# Nanobody substitutions against a MORN repeat-containing protein

The binding site on this MORN repeat-containing protein from Desulfobacterales posed a mixed chemical problem. Its strands placed aromatic rings beside charged and polar groups, so a binder had to cover nonpolar surface while satisfying hydrogen bonds.

Target sequence, possibly one domain of the protein: MSGVGIVHYTKNDEPGTLVAEWCHSEYGNGTGVATGGPSKGFEGHYRIIYYDDQGNLQAERELDIKKSGAQYQVSWLNNGDVSAVGIGIETSGGLSVGYRD

Starting nanobody: QVQLVESGGGLVQAGGSLTLSCVASGRTFSSLNMGWFRQAPGKEREFVAAISSGFGFTNYADSVKGRFTISRDDAKNTVYLQMNSLKPEETAVYYCAAARDVRKYWREEDVDYWGQGTQVTVSS

The two are predicted to dock like this:
Amino acid sequence: MSGVGIVHYTKNDEPGTLVAEWCHSEYGNGTGVATGGPSKGFEGHYRIIYYDDQGNLQAERELDIKKSGAQYQVSWLNNGDVSAVGIGIETSGGLSVGYRD
Amino acid sequence: QVQLVESGGGLVQAGGSLTLSCVASGRTFSSLNMGWFRQAPGKEREFVAAISSGFGFTNYADSVKGRFTISRDDAKNTVYLQMNSLKPEETAVYYCAAARDVRKYWREEDVDYWGQGTQVTVSS
């Protein structure tokens, strides 16, 4: 049984940065920070660090976000290989992504 | 069918470090959750650490937090356990484990595939 969840990305005042809130069917909830992306929009390539609800390091991945029409296609990579995927929609200044690992 | 082969065990002095490796074959490694258990003489096999497929989320037994680090390299079909500040009571056979179902807290019954184990001996 693969894990499932949702992650919500928002931009903050730091260019190229996304703030993440995630939930996972087995690992609970937490936060994250993606860095190194473009200053505008969500599309791009980022380094993402995820933290648990106590602020401990939970995971680190490369994050690739692409847009096709109204749909966003999201990939997480470990050493260049896609290790998880998701799809998302943008609403009210945020990007909400459903994923399966 | 998955086969798991551990390596890196041996004799180390208390306070020392050791890295265990486990190579998987047979199925797509990237879809397996990987972990380590250990069994000291006369004791039940106990959970040590796990790392999920996909995101690589980690969890550790309380007794090893801050000293042990689990990692994975999906391109090499390998999971690692870096063990630092080793204590004599951590002398045990260490087993690589794989599970198809994602779990934060592993029990033996959650494990689908076991390695044969590698001996770690920590001398005082």

All structures and binding effects here were computed and would need experimental confirmation. Numbering is sequential along each chain and follows no antibody scheme. Each candidate carried one binder substitution and was compared with the parent sequence, the best design at that point.

## 1. R103K

Binder R103, in CDR3, only grazed target E26 and Y27. With R103K introduced, the predicted verdict for binding was no change, and the parent sequence stayed. Lysine was equally peripheral and preserved the charge, which probably explained the tolerance.

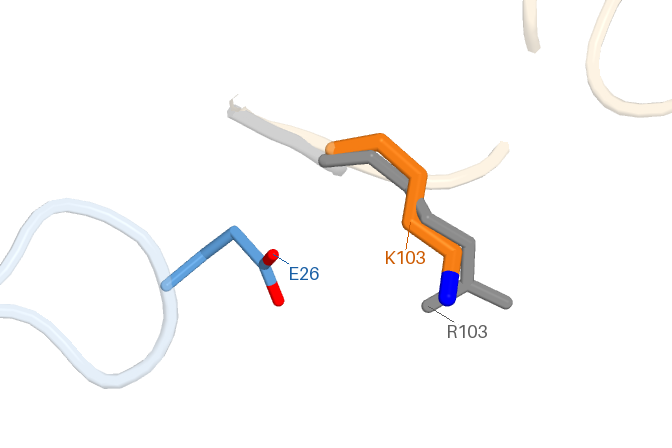
R103K near target E26, with the old side chain gray, the new one orange and the target blue. These views use one predicted model apiece and draw its polar contacts as dashes; a bond that most other predictions lack is treated as absent in the text.

## 2. D101L

Binder D101, in CDR3, hydrogen-bonded to the backbone of target M1. For predicted binding, D101L was detrimental. Leucine rested against M1 without that bond, and neighboring binder V102 also lost its backbone bond to M1. Nonpolar contact apparently could not replace these polar links.

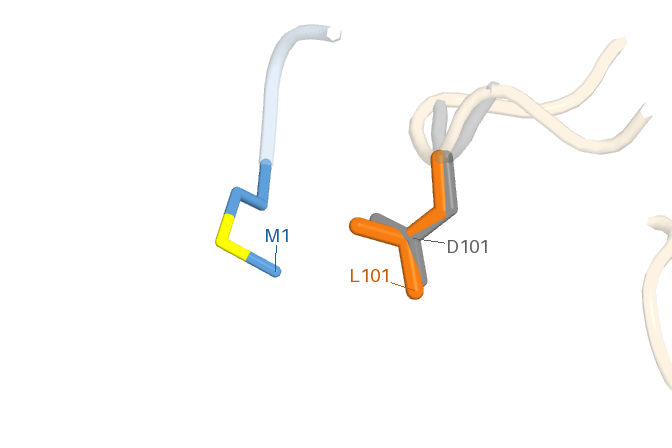
D101L beside target M1.

## 3. G54F

The backbone of binder G54, in CDR2, hydrogen-bonded to target R61 and S83. According to the prediction, G54F made the binder much worse at holding the target. No reliable complex emerged, perhaps because this close backbone approach left no room for a ring.

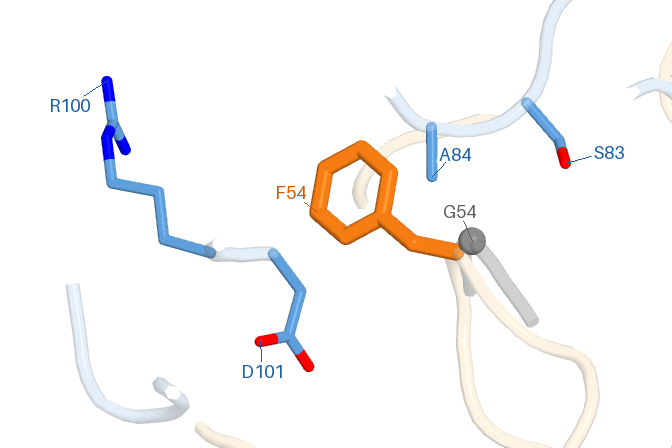
G54F with target S83, A84, R100 and D101.

## 4. F55I

Binder F55, in CDR2, lay against target W76, A84, Y99 and D101, its backbone bonded to R61. The F55I candidate was expected to bind more strongly than the parent sequence, and replaced it.

Isoleucine kept the R61 bond and contacted target Y50, W76 and Y99, while binder T58 gained a hydrogen bond to the backbone of target Q58. The smaller, branched side chain may have let the loop settle better against the aromatic surface.

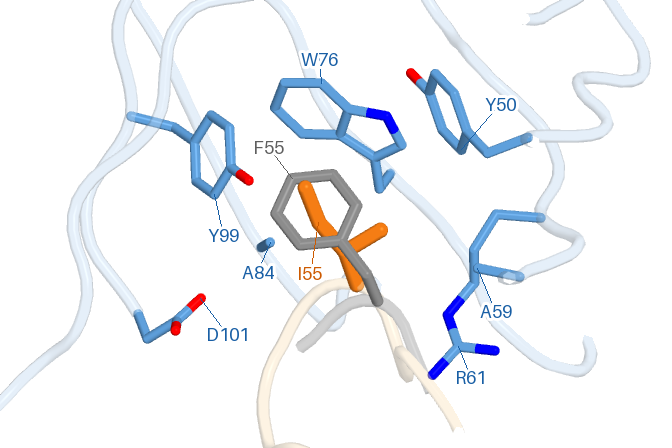
F55I among target Y50, R61, W76 and Y99.

## 5. F57E

Binder F57, in CDR2, contacted target W22, H24, Y27, Q58 and A59. Against the parent sequence, the F57E candidate bound far more weakly in the prediction. Its placement was uncertain, but a carboxylate, which is costly to remove from water, probably suited this aromatic patch poorly.

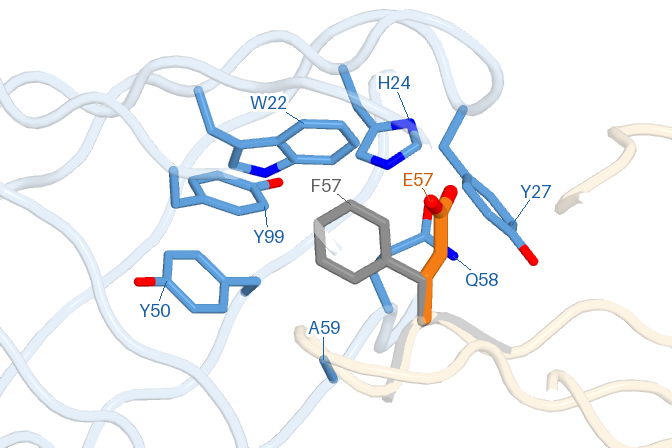
F57E overlaid on the parent pose, near target W22, H24 and Y27.

## 6. S52L

Binder S52, in CDR2, touched target Y27. S52L seemed to enhance computed affinity and joined F55I in the parent sequence.

Leucine still met Y27, and contacts appeared elsewhere: binder F57 with target Y50, binder N59 with target Y27, and binder V102 with target S2. The larger nonpolar side chain plausibly covered the tyrosine better and helped seat both loops.

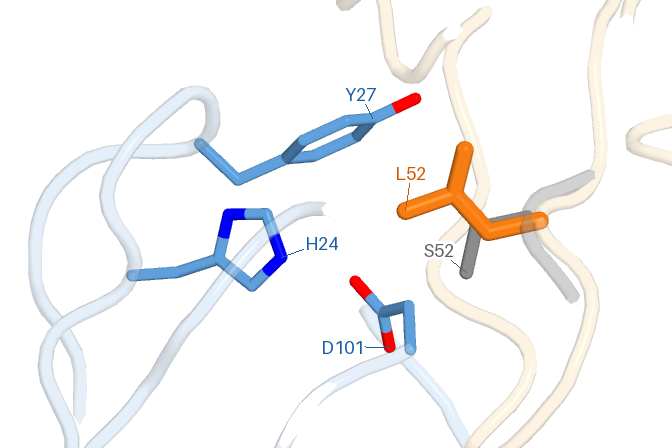
S52L with target H24, Y27 and D101.

## 7. G56D

Binder G56, in CDR2, lightly brushed target Q58, A59 and R61. With G56D introduced, the predicted verdict was severe impairment.

Aspartate formed a salt bridge with target R61 and a hydrogen bond to N78. However, binder F57 lost target Y50, and binder framework residue R72 lost its backbone bond to N78. The new polar contacts apparently cost more in overall fit than they returned.

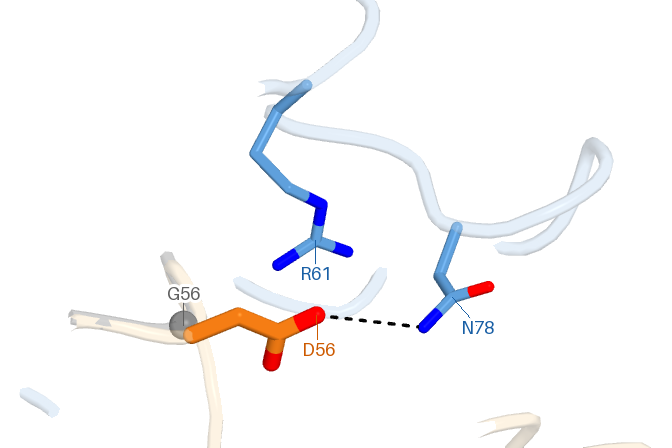
G56D with target R61 and N78.

## 8. L52M

Binder L52 leaned on target Y27. As far as modelled binding went, L52M was detrimental. Methionine retained that contact, but binder N59 lost its own with Y27. A flexible, unbranched chain may have organized this area less well than leucine.

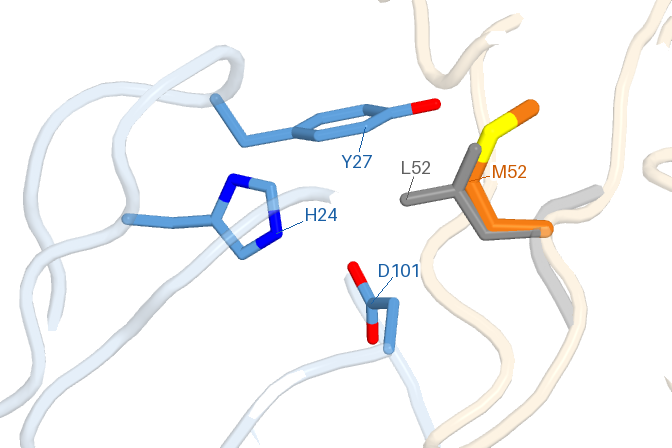
L52M with target H24, Y27 and D101.

## 9. D101G

In the current parent sequence, binder D101 rested against target M1. The prediction was that D101G made the binder worse at holding the target. Glycine scarcely reached M1, and losing the acidic group or loosening the loop could have been responsible.

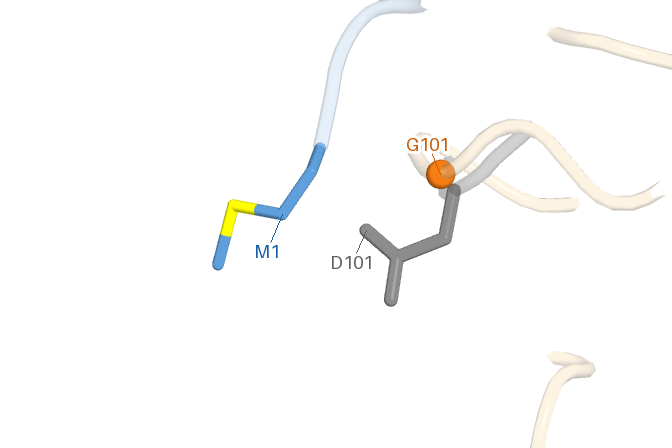
D101G beside target M1.

## 10. D101E

D101E lengthened the binder aspartate that contacted target M1. The candidate was expected to bind on par with the parent sequence, which was retained. Like glycine, glutamate hardly touched M1, so contacts did not explain their different outcomes. Together with D101L, this suggested that negative charge mattered here.

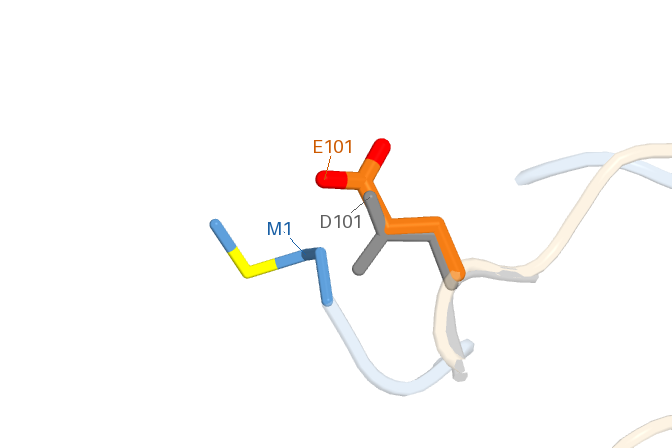
D101E beside target M1.

## 11. V102I

Binder V102, in CDR3, shared a backbone-to-backbone hydrogen bond with target M1 and contacted S2, G3 and E26. Set against the parent sequence, V102I gave far weaker predicted binding.

Isoleucine kept the bond but traded target G3 for target D101. That modest change did not readily explain so large a loss, though space may have been tight.

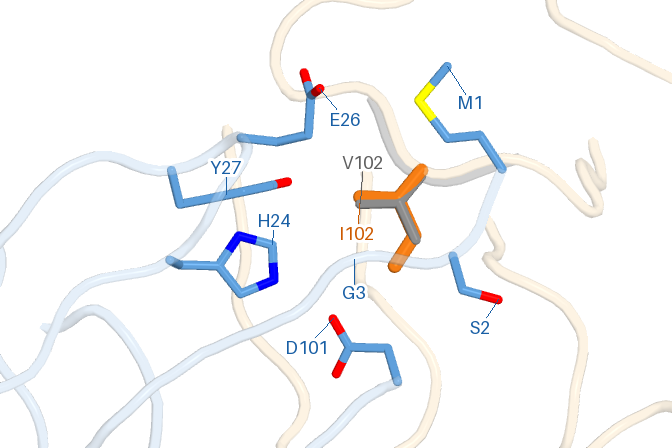
V102I among target M1, S2, G3, E26 and D101.

## 12. F57T

Binder F57 now touched target W22, H24, Y27, Y50, Q58 and A59. F57T seemed to diminish computed affinity sharply. The candidate could not be placed reliably, and threonine was probably too small and polar to replace the ring.

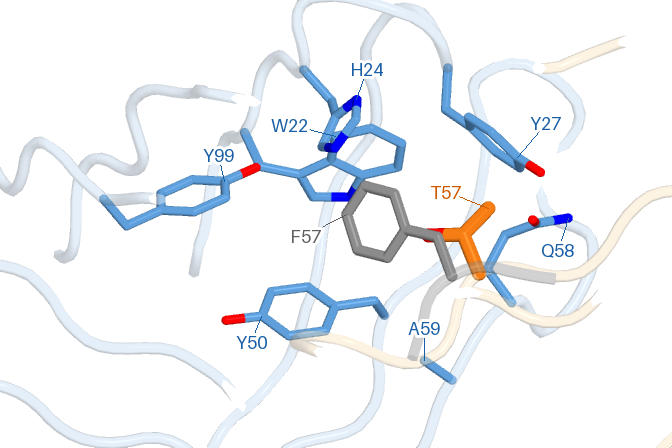
F57T overlaid on the parent pose, near target W22, Y27 and Y50.

## 13. F57G

F57G removed the binder's ring from that same aromatic patch. The predicted verdict for binding was a large impairment.

Glycine made a backbone bond to target Q58, and the binder shifted. Its L52 and I55 reached target H24 and W22, respectively, but its R72 approached the like-charged target R61. Binder G54, I55 and T58 lost backbone bonds, suggesting that the ring had held CDR2 in register.

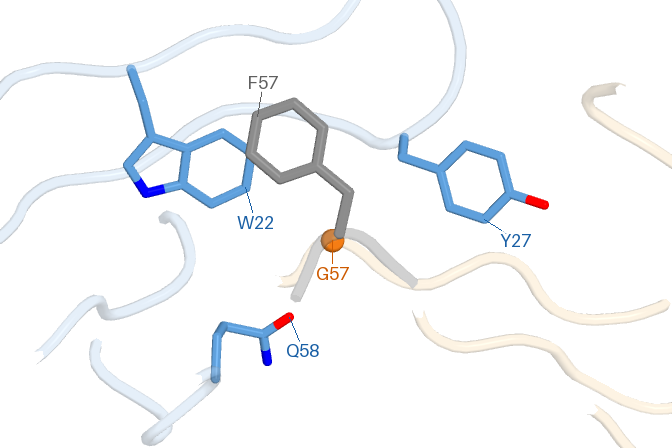
F57G with target W22, Y27 and Q58, the parent binder overlaid on the new pose.

## 14. I55D

Binder I55 contacted target Y50, W76 and Y99, with a backbone bond to R61. For modelled binding, I55D was highly detrimental. Aspartate lost those contacts and sat near target D101, while binder R72 lost its bond to target N78. Charge repulsion likely compounded the loss of nonpolar packing.

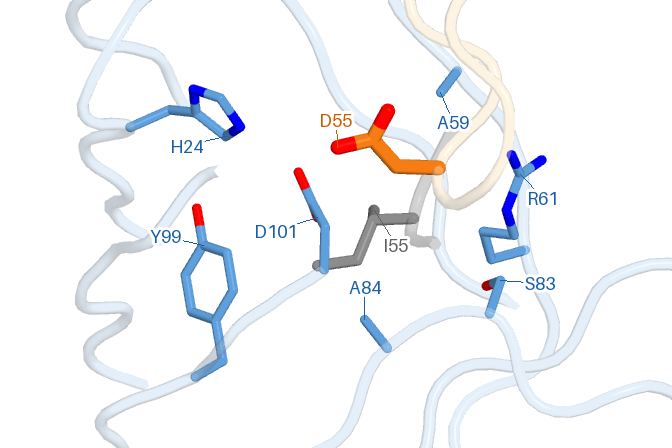
I55D with target R61, Y99 and D101.

## 15. F57D

F57D put a short acid where binder F57 had met target W22, H24, Y27 and Y50. According to the prediction, the binder became far worse at holding the target. No dependable arrangement was found. As with the other replacements here, losing the broad nonpolar ring was the likely cause.

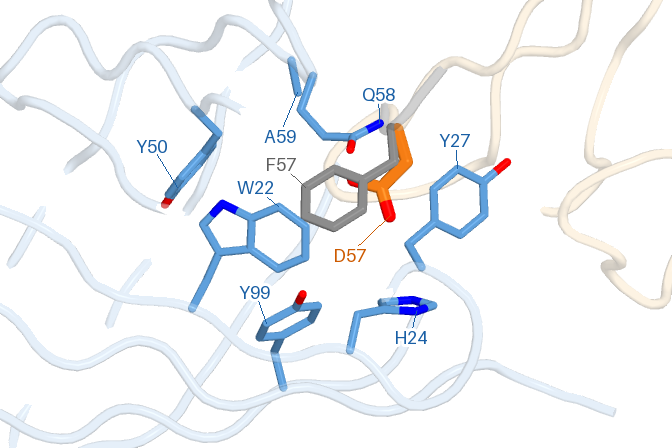
F57D overlaid on the parent pose, near target W22, H24, Y27 and Y50.

## 16. N59M

Binder N59, in CDR2, lay against target Y27. The N59M candidate was expected to bind much more weakly than the parent sequence. Methionine still touched Y27, but binder F57 lost target Y50. The longer chain may have disturbed nearby packing, although the contacts only partly explained the drop.

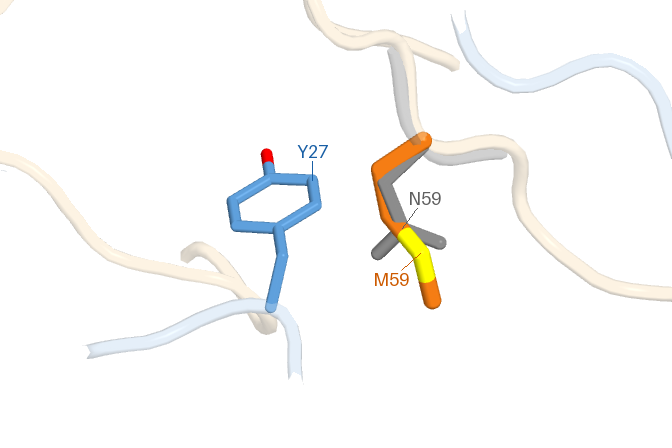
N59M beside target Y27.

## 17. V102P

Binder V102 paired its backbone with target M1 and touched S2, G3 and E26. Compared with the parent sequence, V102P was computed to bind far more weakly. No trustworthy pose resulted. Proline lacks an amide hydrogen and restricts the backbone, either of which could have prevented the pairing.

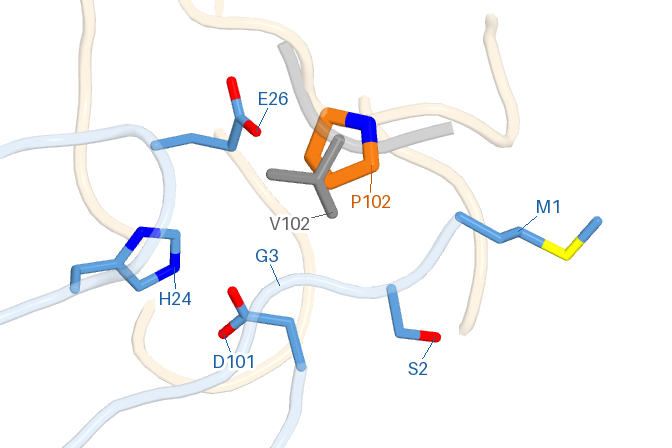
V102P overlaid on the parent pose, near target M1, S2, G3 and E26.

## 18. V102H

V102H replaced the same binder valine beside target M1, S2, G3 and E26. It seemed to diminish predicted affinity.

Histidine kept the backbone pairing, added hydrogen bonds to the M1 and G3 backbones, and touched target D101 instead of E26. Binder I55 also gained a backbone bond to target D101. These additions apparently did not make up for valine's compact fit.

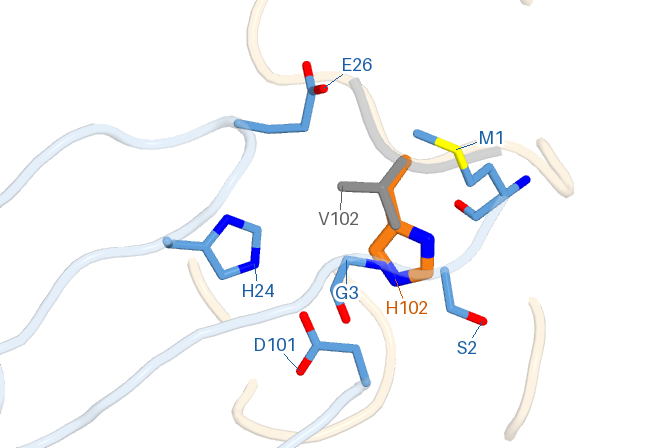
V102H among target M1, S2, G3 and D101.

## Final design and what the predictions favored

The best design carried F55I/S52L and was predicted to bind far better than the starting nanobody.

Final sequence: QVQLVESGGGLVQAGGSLTLSCVASGRTFSSLNMGWFRQAPGKEREFVAAILSGIGFTNYADSVKGRFTISRDDAKNTVYLQMNSLKPEETAVYYCAAARDVRKYWREEDVDYWGQGTQVTVSS

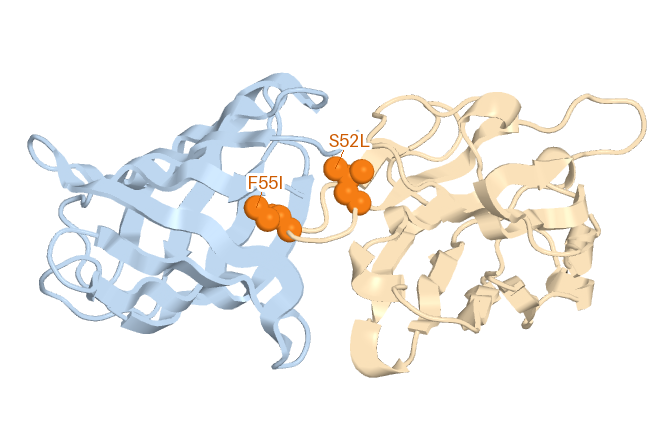
The final complex, with the target pale blue, the binder pale orange and the F55I/S52L side chains as orange spheres.

The predictions favored a CDR2 that met the target's aromatic residues with well-fitted nonpolar side chains: phenylalanine at binder position 57, isoleucine at 55 and leucine at 52. They also favored keeping G54, G56 and N59, along with the hydrogen bonds from binder G54, I55, T58 and R72. In CDR3, they preferred compact valine at 102, backbone-paired with target M1, and an acid at 101, while 103 accepted arginine or lysine.

The changes to avoid were acids at binder positions 55 to 57, loss of the ring at 57, bulk at 54, methionine at 52 or 59, and larger residues or proline at 102. Extra hydrogen bonds or a salt bridge did not improve predicted binding when existing packing was lost along the way.